# A nanobody against a bacterial HicB family protein

Target, the HicB family protein: MKMKTNDAFDGFTIELFKDTDGDWLARFEELPNVSAFGNSPEKALQELQQAWTLMKESYISHNQSIPLAPSRKEYSGQFNVRVDKRVHRALVLEALRAKISLNALVSQKLTLSVNNEKSSYSS

Starting nanobody, numbered sequentially along the chain: QLQLVESGGGLVQAGGSLRLSCTASGSPHAMGWFRQGPGKEREFVAVINVLSRSTYYVDSVKGRFTISRDNAKNTLYLQMNSLKSEDTAVYYCAAKAFSADELTRYWGKGTRVTVSS

Backbone model:
């Protein structure tokens, strides 16, 4: 996957906070050690961009990989999972009754689960 | 808990120079200097962004004071040149860091600077 080079923040999500002194802190949500402050939201974002540029130079100079935002990581769509034997049996039987493959059934259930979490917050 | 330890204060003649130091025990997002003169409120002097390294100064010290940081020693400096009697104050090191998901400002105990005519 090719990264889009015109995004100054490389796909990271920006959080902005106003502190009790009236200053602003900007940071990456996914990598909160990357942060900067300024006396306005616009200035804090400019400082964050400069901080990120310097950090990327440091990663390169130390022969380290630059962290990727989760949205920009390449995912194959394949992974392994281990489940309780009773869960496995239940899924196989449900797939048989629905006349679809086990892989298709599991994919449908994971899609629903991910979408439900995004649409509702429950703890 | 972030701890700040200042040093380098003292008595200096007007026109002279002095360098303050502050060592931090943690990983702050920003570090800076404030000062409180006799009978006055604590006022901002200078600040540095730890990662971007950008600096900001109150107008009255621009061109005379330089803030800097040695990342390896986690030490903040304030080089004060061309000192004036109005620079007389207790100088406080300050830092901003997150504590329990809140951005918190931490203070040192202060170091006294006296500028004599």
């Amino acid at each position: 996957m090719k990264m889009k080079t015109n995004d100054a923040f490389d796909g990271f999500t920006i959080e902005l906070f106003k502190d009790t002194d009236g200053d602003w802190l900007a940071r990456f949500e996914e990598l909160p050690n990357v942060s900067a402050f300024g006396n306005s939201p616009e200035k804090a974002l400019q400082e964050l961009q400069q901080a990120w540029t310097l950090m990327k130079e440091s990663y390169i100079s130390h022969n380290q990989s630059i962290p990727l935002a989760p949205s920009r990581k390449e995912y194959s769509g394949q992974f392994n999972v281990r489940v309780d034997k009773r869960v496995h049996r239940a899924l196989v039987l449900e797939a048989l009754r629905a006349k679809i493959s086990l892989n298709a059934l599991v994919s449908q259930k994971l899609t629903l689960s991910v979408n439900n979490e995004k649409s509702s917050y429950s703890s | 808990q972030l701890q700040l330890v200042e040093s380098g204060g003292g008595l200096v003649q007007a026109g002279g120079s002095l360098r303050l130091s502050c060592t931090a025990s943690g990983s702050p997002h920003a570090m800076g200097w404030f000062r409180q003169g006799p009978g006055k409120e604590r006022e901002f002097v200078a600040v540095i962004n730890v990662l971007s390294r950008s600096t900001y100064y109150v107008d009255s010290v621009k061109g005379r004071f330089t803030i800097s940081r040695d990342n390896a020693k986690n030490t903040l400096y304030l080089q004060m040149n061309s000192l004036k009697s109005e620079d007389t104050a207790v100088y406080y090191c300050a830092a901003k860091a997150f504590s329990a998901d809140e951005l918190t400002r931490y203070w040192g105990k202060g170091t006294r600077v006296t500028v004599s005519s």

All structures and binding outcomes here were computed predictions, not measurements.

## Positions 103 and 54

The first mutant changed the binder's Leu103 to Phe. The leucine had rested against the target's Asp19 and Leu25. The mutation weakened predicted binding, so the starting design remained the incumbent, the best design so far. Phe103 touched the target's Leu25 and Phe37, while the binder's Tyr56 lost contact with the target's Lys43. In this setting, the larger ring may have shifted the fit.

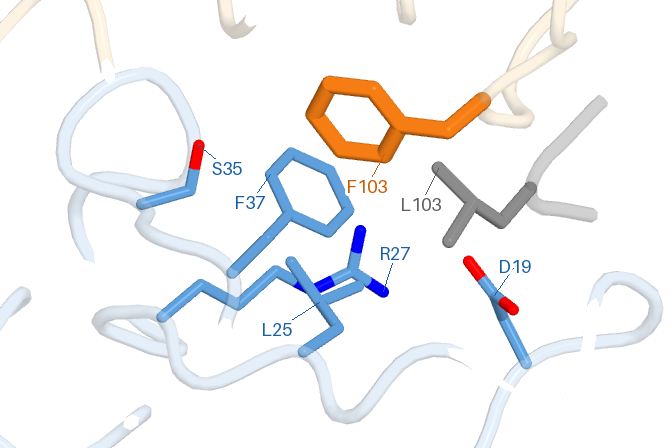
Leu103 to Phe, with the old side chain gray, the new one orange, and the target's Asp19, Leu25 and Phe37 among the residues in blue. Here and below, any dashes link polar atoms that lie close in one sampled model; only those that persist from model to model count as bonds in the text.

Ser54 to Gly removed a side chain that hydrogen-bonded to the target's Glu47. The nanobody became a tighter binder in the prediction, and this mutant became the incumbent. Gly54 bonded to that glutamate through its backbone, and the binder's Ser52 packed against it too. The binder's Tyr56 traded its own bond to the glutamate for contact with the target's Gly38 and Asn39. Glycine's small size and flexibility probably let the loop settle differently.

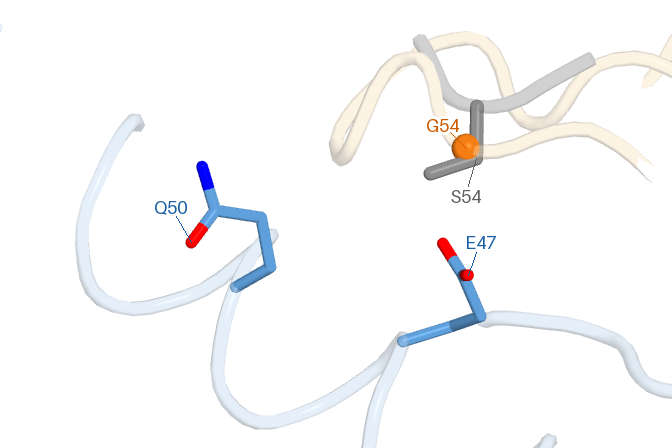
Ser54 to Gly, beside the target's Glu47 and Gln50.

## The third binding loop

Phe98 to Asn replaced a ring that, in the incumbent, lay against the target's Pro32. On its own, the mutation appeared to disfavor modelled binding and was dropped. Asn98 hydrogen-bonded to that proline's backbone, which apparently did not repay the loss of nonpolar packing.

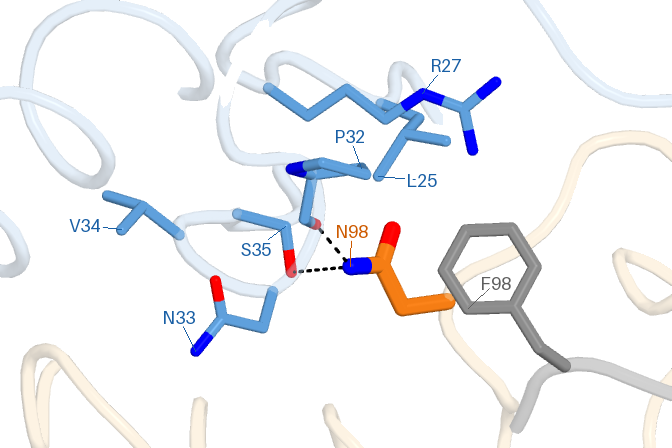
Phe98 to Asn near the target's Pro32 and Asn33, with the old binder overlaid on the new pose.

Ser99 to Ile altered a residue with no lasting target contact. Predicted affinity stayed about level, and the incumbent stood. Ile99 found no steady partner either, which probably explained the indifference, although the binder's Leu103 gained contact with the target's Asp19.

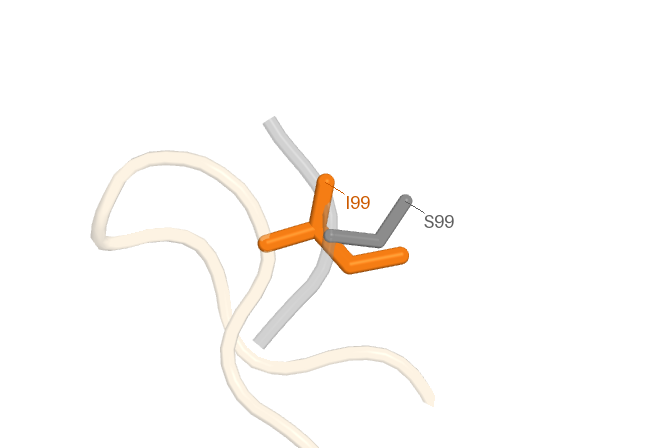
Ser99 to Ile, with no target residue near enough to draw.

## Around the target's Phe37 and Asp21

One mutant combined Tyr56 to His with Arg105 to Phe. The tyrosine had covered the target's Phe37, Gly38 and Asn39, and the arginine had formed a salt bridge with its Asp21. The consequence for predicted binding was a large loss, and neither mutation was kept. His56 held no steady contact, and the uncharged Phe105 only grazed the aspartate. This mutant could not apportion the damage between them.

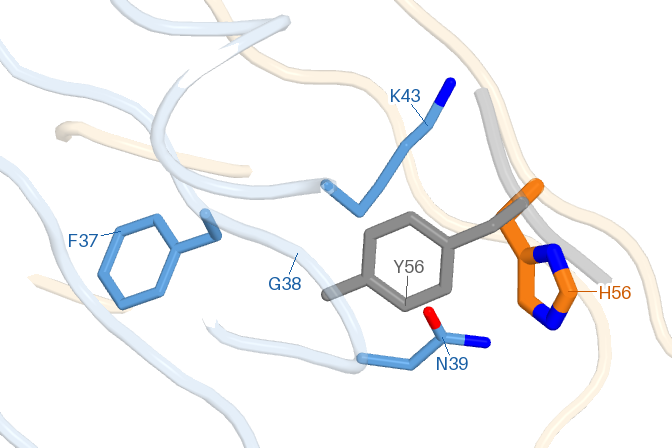
Tyr56 to His, beside the target's Phe37, Gly38, Asn39 and Lys43.

Tyr56 to Gln took the same ring off the target's Phe37, Gly38 and Asn39. It had little effect on predicted binding, so tyrosine stayed. Gln56 hydrogen-bonded to the target's backbone at Phe37 and Asn39 and leaned on its Lys43. Those bonds from a flexible amide seemed to compensate for the ring's packing.

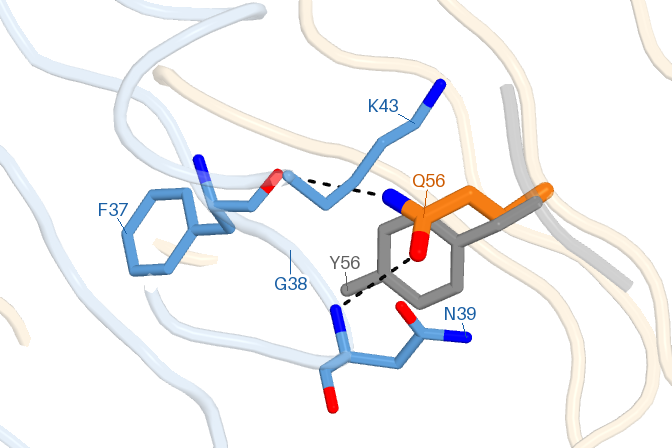
Tyr56 to Gln, with the target's Phe37, Gly38, Asn39 and Lys43.

Arg105 to Tyr replaced the salt-bridge partner of the target's Asp21. With it, the nanobody became a weaker predicted binder, and arginine was retained. Tyr105 merely brushed the target's Asp19, Asp21, Asp23 and Phe37. A neutral ring was probably a poor substitute for a positive charge beside three carboxylates.

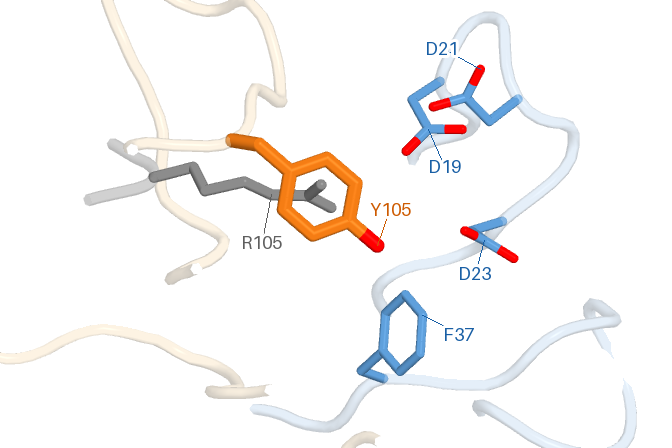
Arg105 to Tyr, near the target's Asp19, Asp21, Asp23 and Phe37.

Leu103 to Phe was then tried with Gly54 in place, where the leucine touched the target's Leu25 and Phe37. The mutation appeared to favor computed binding and joined the incumbent. Phe103 kept both contacts and added the target's Ser35, while the binder's Asn49 gained a hydrogen bond to the target's Glu47. Only position 54 distinguished this from the earlier attempt, so the glycine may have allowed a pose that accommodated the ring.

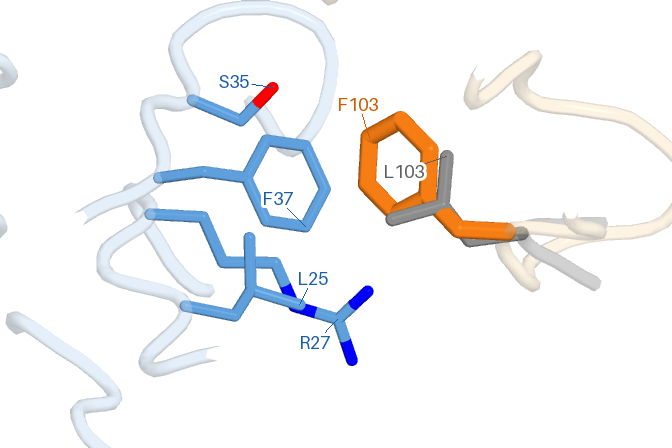
Leu103 to Phe, among the target's Leu25, Arg27, Ser35 and Phe37.

Tyr56 to Val came together with Lys96 to Pro. The tyrosine had touched the target's Phe37, Gly38, Asn39 and Lys43, while the lysine had bridged its Asp19, Asp21 and Asp23 and lain against its Phe37. Expected affinity fell far below the incumbent's, and both mutations were discarded. No reliable pose emerged, so new contacts could not be read. Lost charge, lost packing or proline's constraint on the backbone could each have contributed.

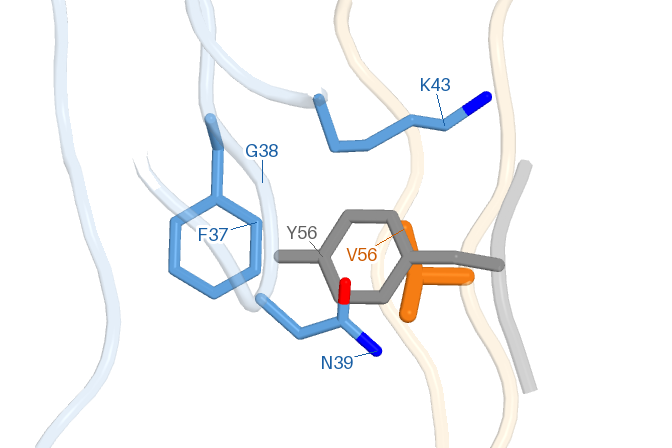
Tyr56 to Val, with the target's Phe37, Gly38, Asn39 and Lys43.

## The second binding loop and the target's helix

Ser52 to Lys changed a residue that hydrogen-bonded to the target's Glu47 and nestled against its Glu47, Gln50 and Ala51. The predicted result was a large loss of binding, and serine stayed. The mutant could not be placed with confidence. Although lysine can pair with glutamate, there may have been too little room for it against the helix.

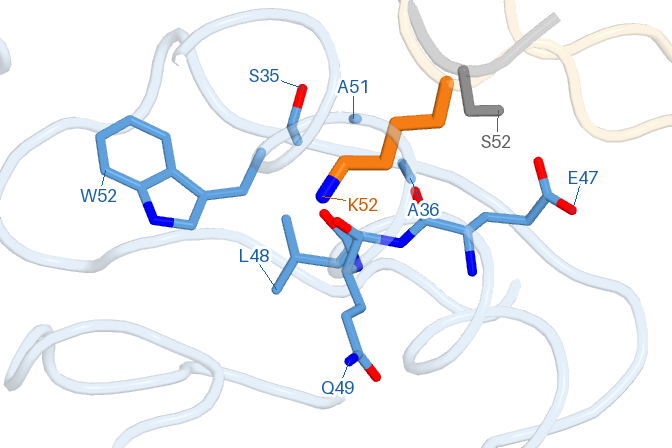
Ser52 to Lys, overlaid on the earlier design's pose near the target's Glu47, Ala51 and Trp52.

Asn49 to Asp altered an amide that packed against the target's Ala36 and Phe37 and bonded to its Phe37 backbone and Glu47. The mutation greatly weakened predicted binding and was rejected. The pose was uncertain. Aspartate is similar in size but lacks the amide's hydrogen-bond donor, and its charge would plausibly repel the glutamate.

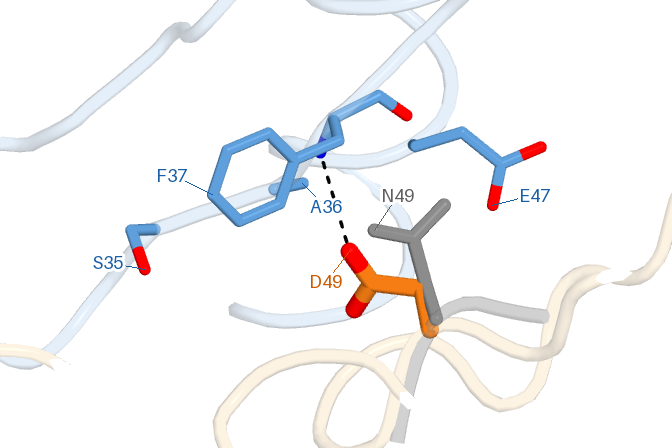
Asn49 to Asp, beside the target's Ala36, Phe37 and Glu47.

Ser52 to Ala was paired with Arg105 to Lys. The serine had bonded to the target's Glu47, and the arginine now bridged its Asp21 and Asp23. Once both were introduced, the nanobody became a far weaker predicted binder, and the incumbent stood. No dependable pose resulted. Losing either the hydroxyl or arginine's broad charged tip might have mattered, but neither mutation was tested alone.

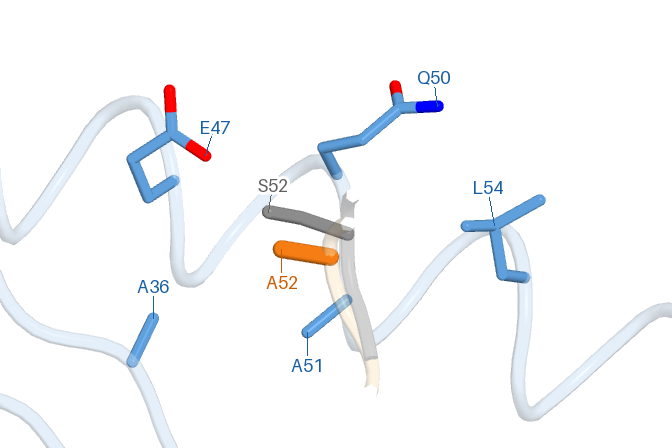
Ser52 to Ala, near the target's Glu47, Gln50 and Ala51.

Ser52 to Phe put a ring where serine had met the target's Glu47, Gln50 and Ala51. Alone, it appeared to disfavor modelled binding strongly and was dropped. Again the placement was unresolved. Like lysine, phenylalanine added bulk and removed the hydroxyl, suggesting that the site suited a small hydrogen-bonding residue.

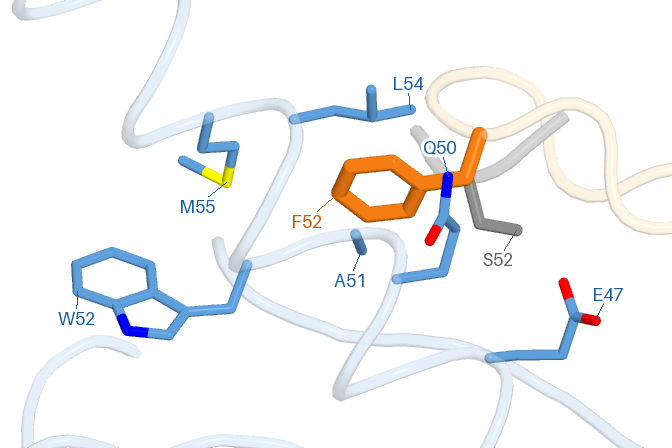
Ser52 to Phe, overlaid on the earlier design's pose beside the target's Glu47, Gln50, Ala51 and Leu54.

Thr55 to Tyr changed a residue whose backbone bonded to the target's Lys43. Predicted affinity roughly matched the incumbent's, and threonine stayed. Tyr55 only skimmed the target's Lys43 and Glu47, so the side chain here probably contributed little.

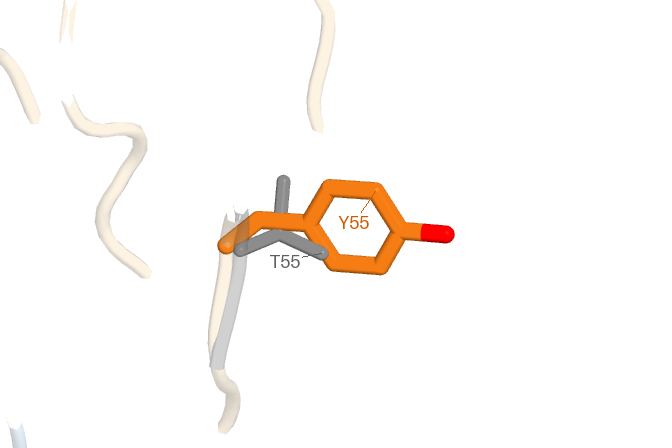
Thr55 to Tyr, with no target residue close enough to be shown.

## The target's aspartate cluster and nearby surface

Lys96 to Tyr replaced the residue bridging the target's Asp19, Asp21 and Asp23. The computed consequence was a large loss of binding, so lysine was kept. Tyr96 still touched the target's Phe37 but made no salt bridges, the likeliest cause. The binder's Asn49 and Gly54 also lost their bonds to the target's Glu47.

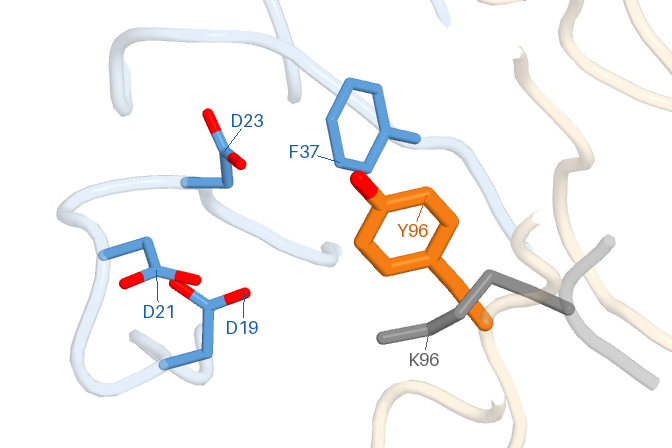
Lys96 to Tyr, with the target's Asp19, Asp21, Asp23 and Phe37.

The next mutant combined Phe98 to Leu with Ser99 to Ile. The phenylalanine had touched the target's Pro32, while the serine had no steady partner. The pair improved predicted binding, and both entered the incumbent. Leu98 lay against the target's Asn33, Ile99 remained unengaged, and the backbone of the binder's Asp101 gained a bond to the target's Arg27. Because Ile99 alone had been neutral in an earlier incumbent, leucine was the likelier contributor, though a joint effect remained possible.

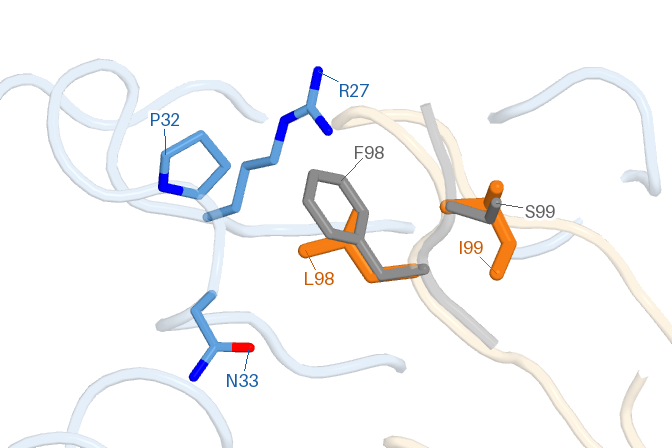
Phe98 to Leu and Ser99 to Ile, near the target's Arg27, Pro32 and Asn33.

## Positions 56, 96 and 54

Tyr56 to His, now alone, replaced the ring spanning the target's Phe37, Gly38, Asn39 and Lys43. The nanobody became a weaker predicted binder, and tyrosine stayed. His56 only just reached the target's Lys43, and the binder's Asn49 lost packing as well as its bond to the target's Glu47. Histidine seemed to offer neither tyrosine's coverage nor glutamine's bonds to the target backbone.

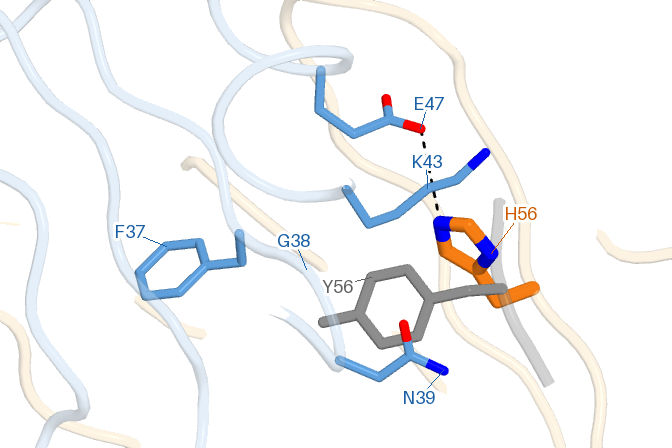
Tyr56 to His, beside the target's Phe37, Gly38, Asn39, Lys43 and Glu47.

Lys96 to Met exchanged the partner of the target's Asp19, Asp21 and Asp23 for a neutral chain of similar shape. By itself, it appeared to disfavor predicted binding strongly and was not kept. Met96 preserved contact with the target's Phe37 but none of the salt bridges. Together with the tyrosine result at this position, that pointed to charge as lysine's main contribution.

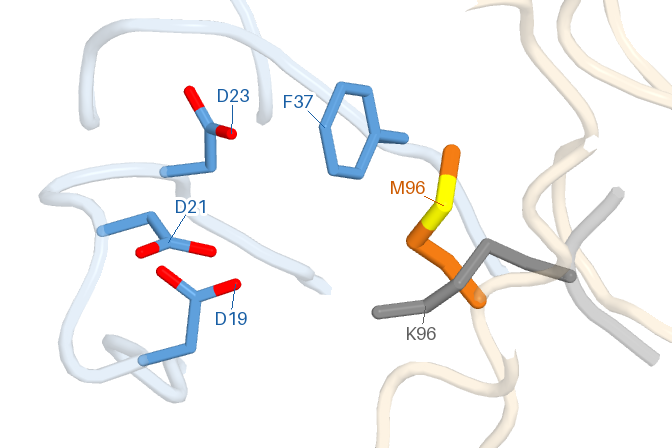
Lys96 to Met, near the target's Asp19, Asp21, Asp23 and Phe37.

Gly54 to Ser restored the starting residue where glycine's backbone had bonded to the target's Glu47. Expected affinity dropped far below the incumbent's, and glycine stayed. Ser54 bonded to the same glutamate, but the binder's Asn49 lost its own bond there and its packing against the target's Ala36 and Phe37. As in the earlier comparison, glycine's value seemed to lie in how it let neighboring residues sit.

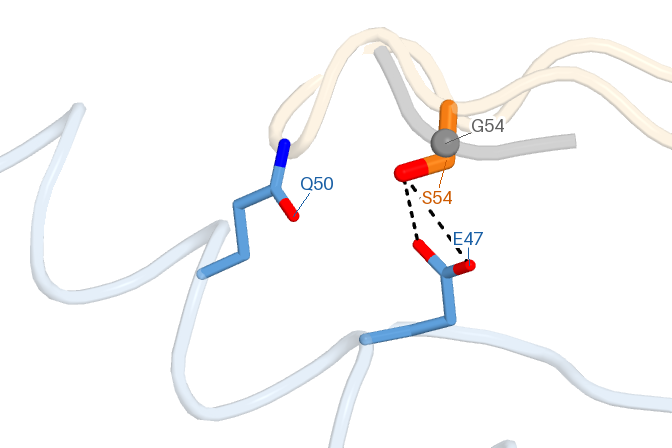
Gly54 to Ser, with the target's Glu47 and Gln50.

## The whole interface

The best design carried Ser54 to Gly, Phe98 to Leu, Ser99 to Ile and Leu103 to Phe. Its predicted binding was far better than the starting design's, and its interface was modelled with confidence.

Final sequence: QLQLVESGGGLVQAGGSLRLSCTASGSPHAMGWFRQGPGKEREFVAVINVLSRGTYYVDSVKGRFTISRDNAKNTLYLQMNSLKSEDTAVYYCAAKALIADEFTRYWGKGTRVTVSS

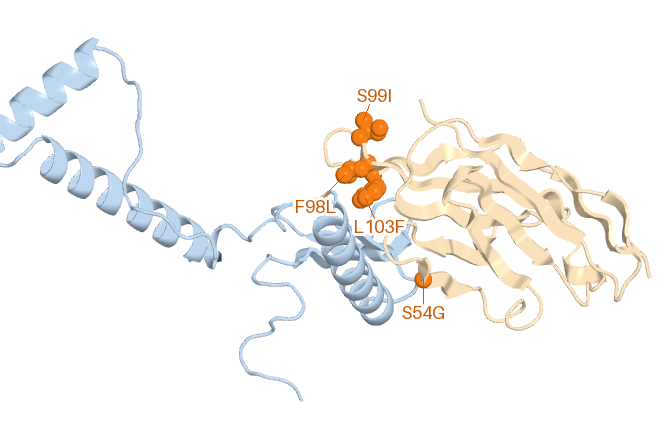
The final complex, with the target pale blue, the binder pale orange, and side chains that differ from the start as orange spheres.

The predictions favored positive charge facing the target's Asp19, Asp21 and Asp23, supplied by the binder's Lys96 and Arg105. Around the target's Glu47, they favored a compact hydrogen-bonding loop on the binder, with a neutral amide at 49, a small hydroxyl at 52 and glycine at 54.

Near the target's Phe37, they favored tyrosine or glutamine at binder position 56, and phenylalanine at 103 once Gly54 was present. Binder position 98 did better with a nonpolar side chain, best of all leucine alongside Ile99, while 55 and 99 tolerated the substitutions tried. The predictions argued against neutral residues at 96 or 105, an acid at 49, bulk at 52, serine at 54, histidine at 56 and asparagine at 98.